Side-chain replacements in a minibinder against a DUF1488 protein

The target was a DUF1488 domain-containing protein from Alphaproteobacteria.

Target sequence: MAVAGGDYVHFVVEYGGKIEKCRVTETALLNRERMSRKDAGYAQLIAIFVRHRAEIEHLALAKLQRQGHSDRGVVVTTEDLNH

Starting minibinder, the first reference: MSMVAIRKLIDVLEIFIDLNGKDPKKRQSVEMAADVKSKLQGGRYQAALSALASYAAELRKKDPEAADLLADIYEKLKSALAS

This is the structural model for those sequences.
């Protein structure tokens, strides 16, 4: 389950018994698959997210563990997916 | 019944509504998402399943991204209720 909007794909994870709102940048998704922005509508961005869901959710959970709570949610970036 | 799974669905619907609530082309899809969210918050799960199936079918050509989201929520709600 994910919603594309703005420059992000939005999703949720469970962390510490709570539902946390997360997002992954459009740039991170495009770079992960080396896709051109001109080819990336919302449907394509969601498809990239789904193919890499486990990796992206793991990174979001790792950021939550380091940062603790987040009232604005966690952002997974190109830097996260490359390192 | 998994209440964590149902809360995830409510949060995803809320994200969809927030991202699209000011887009006139998405007015119908937002109203349908809001109706499903209200049913889930009120514990009206069978009404939510029926609405999801009907709304996903109605949106199939008009707003295929919203139709796909509602169909995915339908399946996940079925799973949450069966568990």
């Amino acid at each position: 389950m994910a919603v594309a909007g703005g420059d992000y794909v939005h999703f949720v994870v469970e962390y510490g018994g709570k539902i946390e709102k997360c997002r992954v940048t459009e740039t991170a998704l495009l770079n992960r698959e080396r896709m051109s922005r001109k080819d990336a509508g919302y449907a394509q961005l969601i498809a990239i997210f789904v193919r890499h869901r486990a990796e992206i959710e793991h990174l979001a959970l790792a950021k939550l563990q380091r940062q603790g709570h987040s009232d604005r949610g966690v952002v997974v970036t190109t830097e996260d997916l490359n390192h | 019944m998994s209440m964590v799974a149902i809360r995830k669905l409510i949060d995803v619907l809320e994200i969809f509504i927030d991202l699209n609530g000011k887009d006139p082309k998405k007015r119908q899809s937002v109203e349908m998402a809001a109706d499903v969210k209200s049913k889930l918050q009120g514990g009206r799960y069978q009404a939510a399943l029926s609405a999801l199936a009907s709304y996903a079918a109605e949106l199939r050509k008009k707003d295929p991204e919203a139709a796909d989201l509602l169909a995915d929520i339908y399946e996940k709600l079925k799973s949450a209720l069966a568990s």

All structures and outcomes here were computed from models of the binding interface, and none was measured.

1. The first mutant changed binder leucine 9 to alanine and isoleucine 15 to leucine, both in helix 1, and ranked far lower than the reference. Leu9 had rested against target Met1, while Ile15 had touched Val3, His10 and Lys21 on the target's strands. The mutant could not be placed reliably on the target, so its contacts were unknown. Alanine may have been too short to reach the methionine, and leucine, which branches farther from the backbone than isoleucine, may have fitted the strands poorly. Either or both could have caused the loss, and neither was kept.

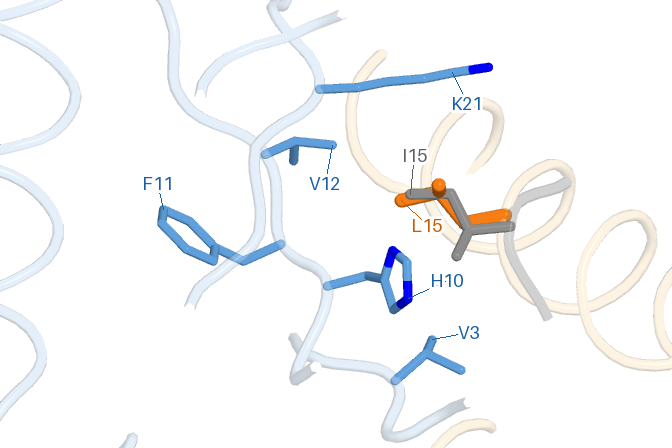
Binder isoleucine 15 to leucine, with the old side chain in gray, the new one in orange, and target Val3, His10, Phe11, Val12 and Lys21 in blue. Here and below, any dashes link polar atoms that lie close in one sampled model; the description keeps to bonds found in a majority of the models.

2. Changing binder lysine 8 to tyrosine in helix 1 and lysine 76 to glutamate in helix 4 made predicted binding weaker. Lys8 had lain across target Val12 and Ile19, and Lys76 against target Met1, but the mutant's model was too uncertain to show new contacts. Lysine has a flexible hydrocarbon stem that can cover such nonpolar residues, a job that a rigid ring or a shorter acidic chain might do less well. The two effects could not be separated, and the starting design remained the reference.

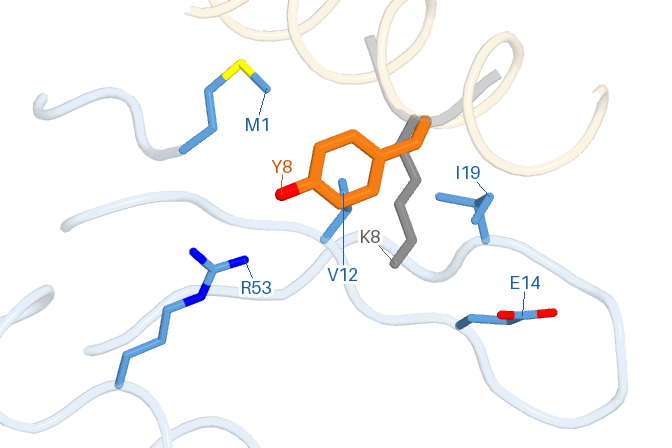
Binder lysine 8 to tyrosine, shown with target Met1, Val12, Glu14, Ile19 and Arg53.

3. Binder leucine 9 to isoleucine in helix 1, together with lysine 76 to valine in helix 4, produced a large predicted gain. Both new side chains met target Met1, as the old ones had, and binder Asp72 acquired a hydrogen bond to the backbone of that methionine. A plausible reading is that two compact, branched hydrophobic residues seated Met1 better and brought its backbone within reach of the aspartate. Neither replacement was tested alone, so the credit belonged to the pair. Both were carried forward in the new reference.

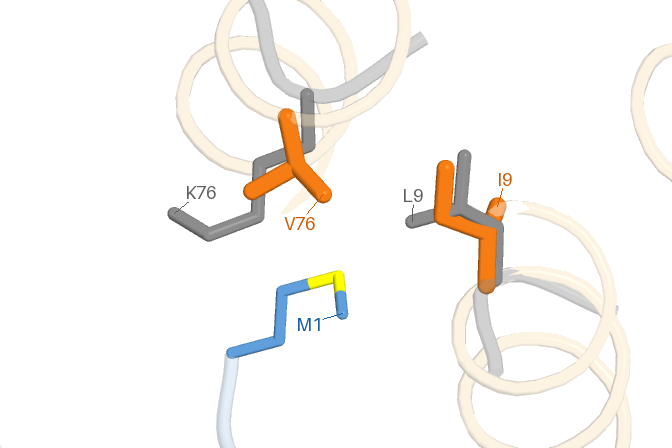
Binder lysine 76 to valine and leucine 9 to isoleucine, shown with target Met1.

4. In helix 4, binder aspartate 72 to glutamate left the ranking about the same. Glu72 preserved both the packing against target Met1 and the hydrogen bond to its backbone, and its longer chain also formed a salt bridge with target Arg53. An added charge pair need not help, because it costs both side chains some hydration and freedom of movement, and those costs may have cancelled the attraction here. The reference kept Asp72.

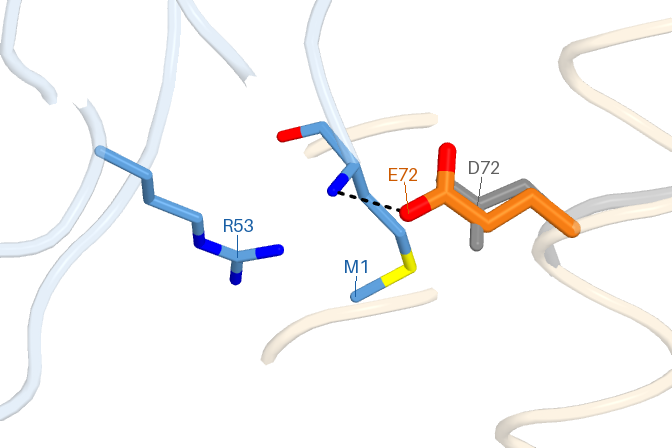
Binder aspartate 72 to glutamate, beside target Met1 and Arg53.

5. A mutant combining binder glutamate 14 to histidine in helix 1 with leucine 69 to phenylalanine in helix 4 ranked roughly level with the reference. The salt bridge from Glu14 to target Lys21 disappeared, His14 found no lasting partner, and binder Ile15 also lost touch with that lysine. Phe69 leaned on target Val3 just as Leu69 had. The salt bridge may therefore have been worth little, although this mutant alone could not exclude compensation by the phenylalanine. Neither replacement was adopted.

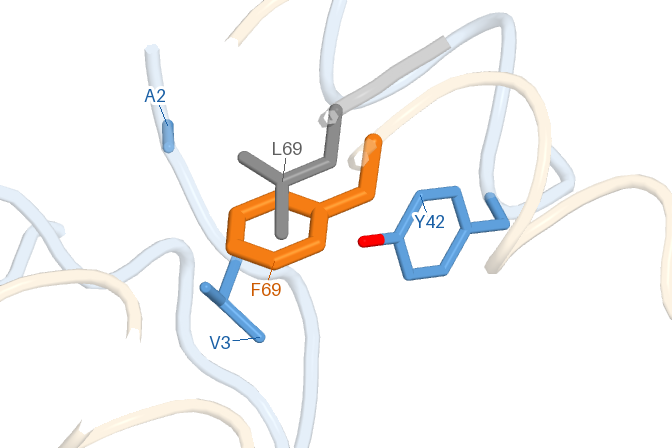
Binder leucine 69 to phenylalanine, shown with target Ala2, Val3 and Tyr42.

6. Binder leucine 19 to proline, in helix 1, was predicted to destabilize the complex severely. Leu19 had covered target Val3, Gly5 and His10, whereas the mutant gave no dependable bound arrangement. Proline lacks the amide hydrogen needed for a helical hydrogen bond, and its ring cannot extend outward as leucine does. The replacement probably distorted the helix while also uncovering part of the target's strand surface. Leu19 stayed.

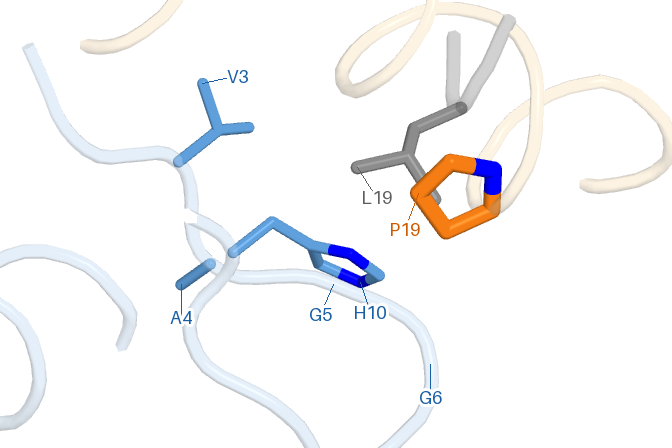
Binder leucine 19 to proline, near target Val3, Ala4, Gly5, Gly6 and His10.

7. Shortening binder glutamate 65 to aspartate, in helix 4, made predicted binding stronger. Glu65 had pressed against target Tyr42 and formed a hydrogen bond to the backbone of target Ala43, while Asp65 only grazed these two helical residues. Such reduced contact did not explain the gain. The shorter chain may have held the same charge with less strain, though that was conjecture. Asp65 joined Ile9 and Val76 in the reference.

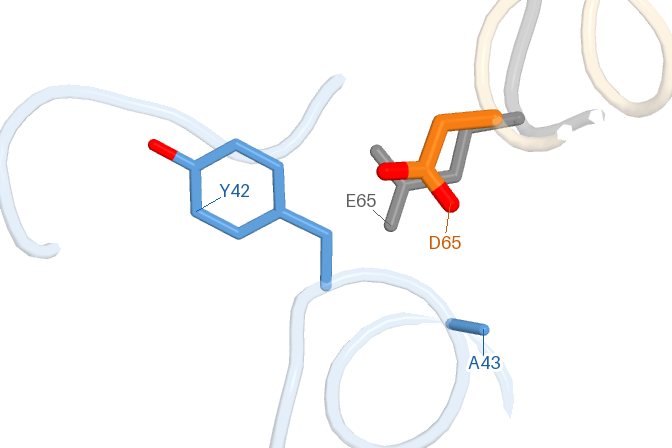
Binder glutamate 65 to aspartate, shown with target Tyr42 and Ala43.

8. With binder isoleucine 73 changed to tryptophan in helix 4, the mutant underperformed in silico by a wide margin. Trp73 still touched target Met1, as Ile73 had, but the surrounding interface shifted. Binder Ile15 and Leu69 both came away from target Val3, and binder Asp11 from target Lys21, although binder Leu19 picked up target Gly5. The bulky indole seemed to act as a wedge, keeping its own contact at the expense of others. The reference retained Ile73.

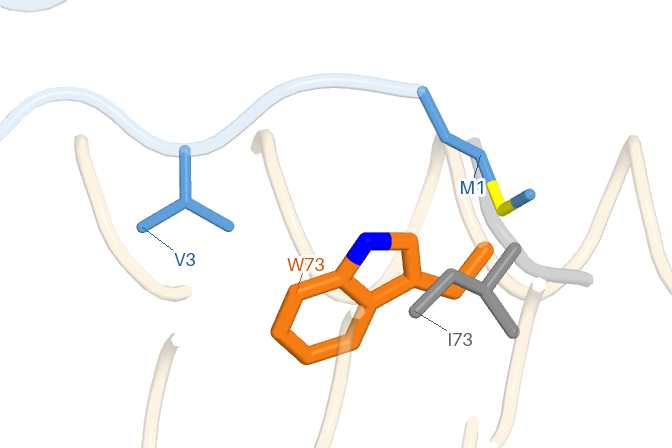
Binder isoleucine 73 to tryptophan, beside target Met1 and Val3.

9. The replacement of binder phenylalanine 16 by asparagine, in helix 1, brought a large predicted loss. The aromatic ring had sat against target Val3, and without it the modelling did not settle on a trustworthy complex. Asparagine is small and polar, offers a valine little nonpolar surface, and is less at home in a helix. Lost hydrophobic packing was a likely cause, perhaps along with a less stable binder fold. Phe16 was kept.

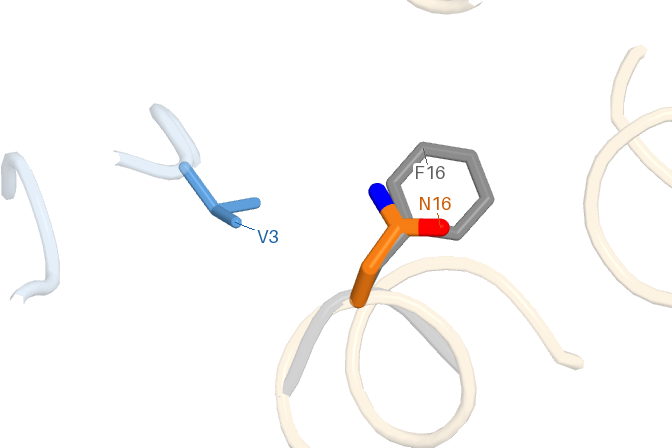
Binder phenylalanine 16 to asparagine, overlaid on the reference pose and shown with target Val3.

10. Changing binder isoleucine 9 to histidine, in helix 1, made predicted binding much weaker. Ile9 had formed part of the nonpolar surface around target Met1, and the position of the mutant on the target was too doubtful for its contacts to be read. Histidine's flat, polar ring was presumably a poor substitute for branched hydrocarbon next to a methionine side chain. The reference was unchanged.

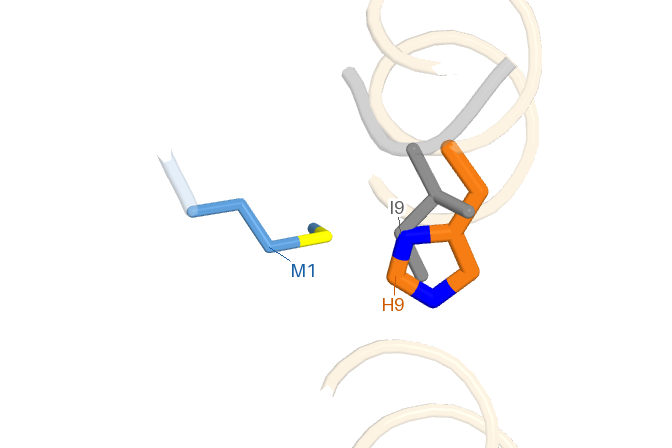
Binder isoleucine 9 to histidine, shown with target Met1.

11. At the same site, binder isoleucine 9 to arginine ranked far below the reference. Where Ile9 had nestled against target Met1, no credible placement emerged for the arginine mutant. Arginine does have a hydrocarbon stem, but it ends in a large charged group that is costly to remove from water. Taken with the histidine mutant, and less directly the double mutant containing alanine, this suggested a need for a medium-sized hydrophobic residue. Ile9 remained.

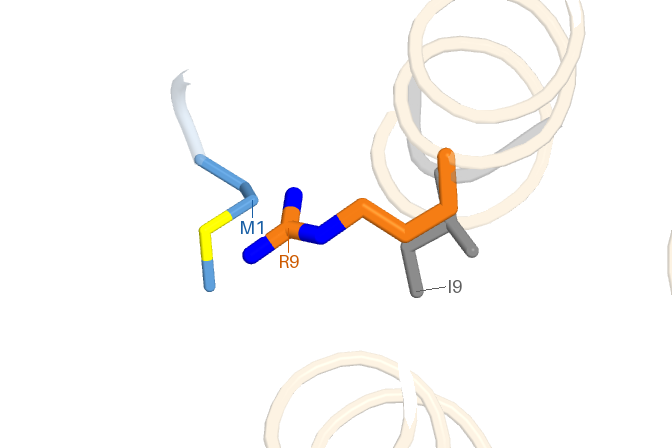
Binder isoleucine 9 to arginine, shown with target Met1.

12. Binder leucine 69 to phenylalanine, this time on its own in helix 4, left predicted binding essentially unchanged. The ring took over leucine's contact with target Val3, while binder Asp11 slipped away from target Lys21. This position apparently accepted either hydrophobic shape and drew no benefit from extra size. The result also made it less likely that Phe69 had masked a real cost of losing binder Glu14 in mutant 5. The reference kept Leu69.

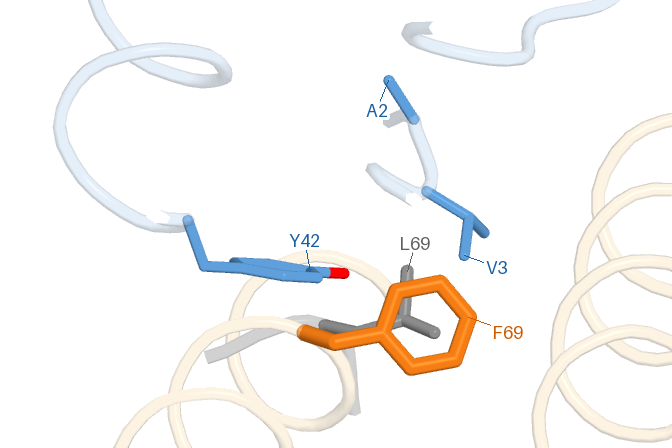
Binder leucine 69 to phenylalanine as a single replacement, near target Ala2, Val3 and Tyr42.

13. The mutant carrying binder lysine 8 to glutamine, in helix 1, underperformed the reference in silico. Gln8 still lay on target Val12 and Ile19, and binder Asp11 lost its contact with target Lys21. That same contact had vanished without penalty in mutant 12, so the contacts gave no clear explanation. Lysine's longer nonpolar stem or its positive charge may have mattered, which would also fit the loss in the double mutant containing Tyr8. Lys8 was retained.

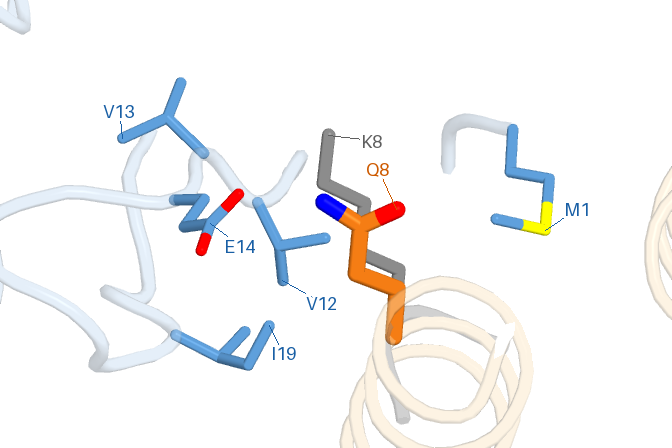
Binder lysine 8 to glutamine, shown with target Met1, Val12, Val13, Glu14 and Ile19.

14. Binder aspartate 65 to phenylalanine, in helix 4, was predicted to destabilize the complex. Phe65 made fuller contact with target Tyr42 and Ala43, which Asp65 had merely brushed. Both glutamate and phenylalanine had now touched this target helix more closely than aspartate and ranked below it. The site therefore seemed to prefer a short polar side chain to one that filled more space, and Asp65 stayed in place.

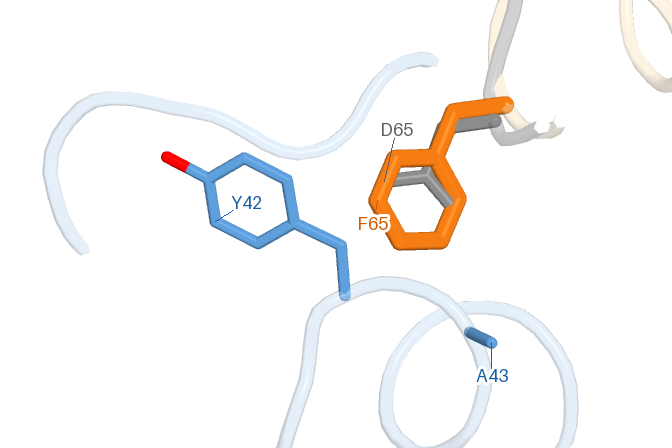
Binder aspartate 65 to phenylalanine, beside target Tyr42 and Ala43.

15. Changing binder aspartate 72 to glycine, in helix 4, gave a predicted loss. Asp72 had both touched target Met1 and hydrogen-bonded to its backbone, whereas Gly72 made no persistent contact with the target. Binder Asp11 also parted from target Lys21. Removing the side chain probably loosened the hold on the methionine, and glycine's flexibility may have weakened the helix as well. The replacement was dropped.

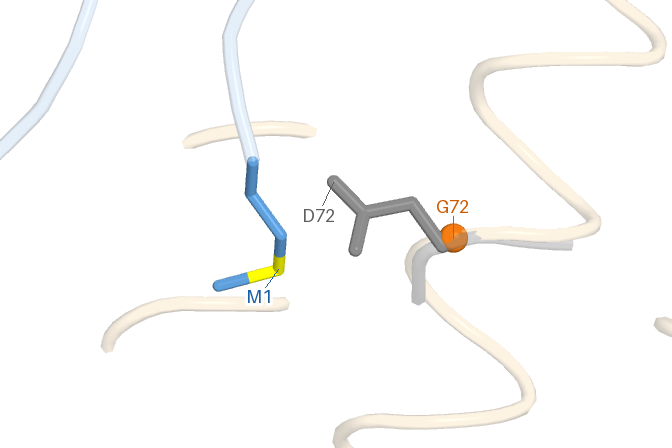
Binder aspartate 72 to glycine, shown with target Met1.

16. In helix 3, binder alanine 56 to serine ranked about even with the reference. Neither the old residue nor the new one engaged the target in any sustained way. Adding a hydroxyl group to a small side chain away from the interface would be expected to matter little, provided that the fold tolerated it. Ala56 was left as it was.

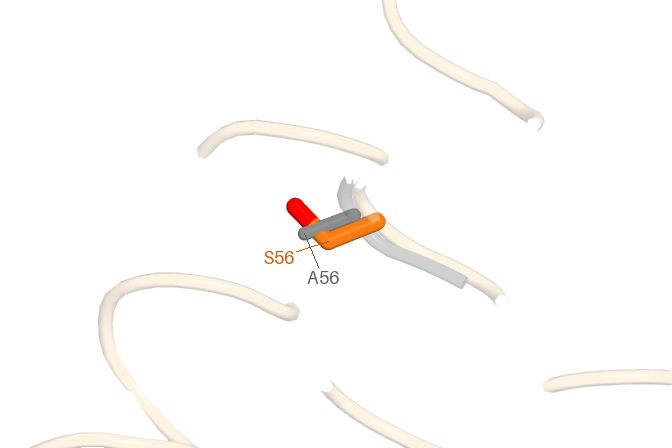
Binder alanine 56 to serine, with no target residue near enough to be drawn.

17. Binder aspartate 72 to asparagine, in helix 4, produced no appreciable change in predicted binding. The neutral amide maintained the contact with target Met1 and the hydrogen bond to its backbone. Aspartate, glutamate and asparagine had all made these interactions and ranked alike, while glycine had made neither and ranked lower. This pointed to hydrogen bonding and packing, more than negative charge, as the job of this position. The reference continued with Asp72.

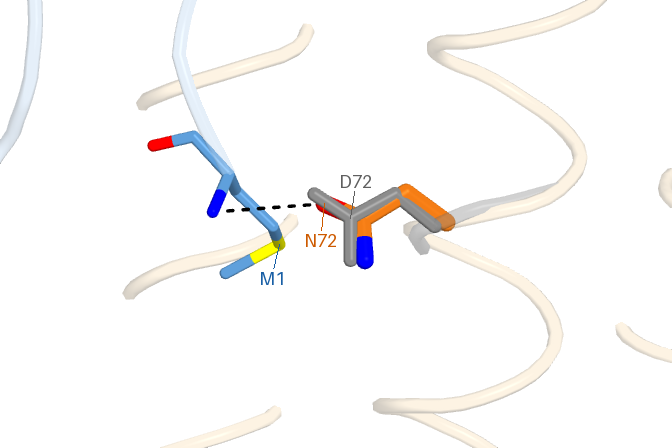
Binder aspartate 72 to asparagine, beside target Met1.

18. With binder aspartate 11 changed to alanine in helix 1, the mutant outperformed the reference in silico. Asp11 had lain against target Ile19 and Lys21, while Ala11 only skimmed these two and target Val12. Binder Arg7 also regained a contact with target Ile19 that it had made in the starting design. Taking a carboxylate away from a largely nonpolar patch may have saved the cost of dehydrating it, and alanine's preference for helices could have helped too. Ala11 was carried forward.

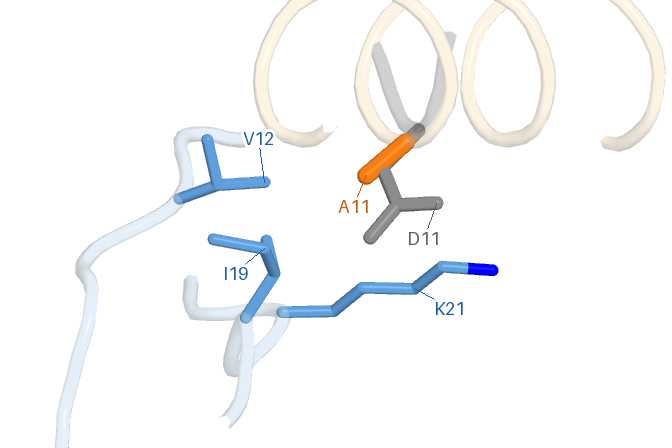
Binder aspartate 11 to alanine, shown with target Val12, Ile19 and Lys21.

The best design overall was mutant 18, which ranked far higher than the start and had a confidently predicted interface. It combined leucine 9 to isoleucine, aspartate 11 to alanine, glutamate 65 to aspartate and lysine 76 to valine.

Final minibinder: MSMVAIRKIIAVLEIFIDLNGKDPKKRQSVEMAADVKSKLQGGRYQAALSALASYAAELRKKDPDAADLLADIYEVLKSALAS

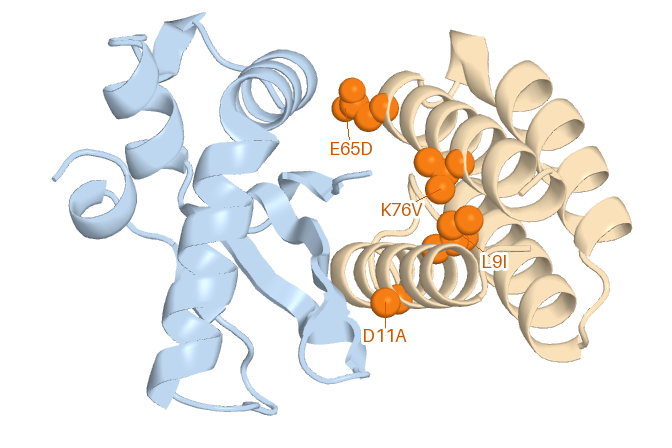
The whole final complex, with the target in pale blue, the binder in pale orange and the side chains that differ from the start as orange spheres.

The predictions favored a binder whose helices 1 and 4 surrounded target Met1 and Val3 with well-fitted hydrophobic side chains. Binder Ile9, Val12, Ile73 and Val76 gathered around the methionine, with Ile9 and Val76 favored as a pair. Binder position 72 added a hydrogen bond to the methionine's backbone, for which aspartate, glutamate and asparagine served about equally. Binder Ile15, Phe16, Leu19 and Leu69 covered target Val3, with Ile15 and Leu19 extending to target His10, and position 69 also accepted phenylalanine.

Around that core, the predictions preferred lysine at binder position 8, over target Val12 and Ile19, alanine at position 11, and a short aspartate at position 65, beside target Tyr42. Salt bridges to target Lys21 and Arg53 appeared to add little. The binder replacements to avoid were polar or charged residues at position 9, a small polar residue at 16, proline at 19, glycine at 72, and bulky aromatic rings at 65 or 73. Against this target, a side chain of suitable size and polarity did more for predicted binding than one that simply made more contact.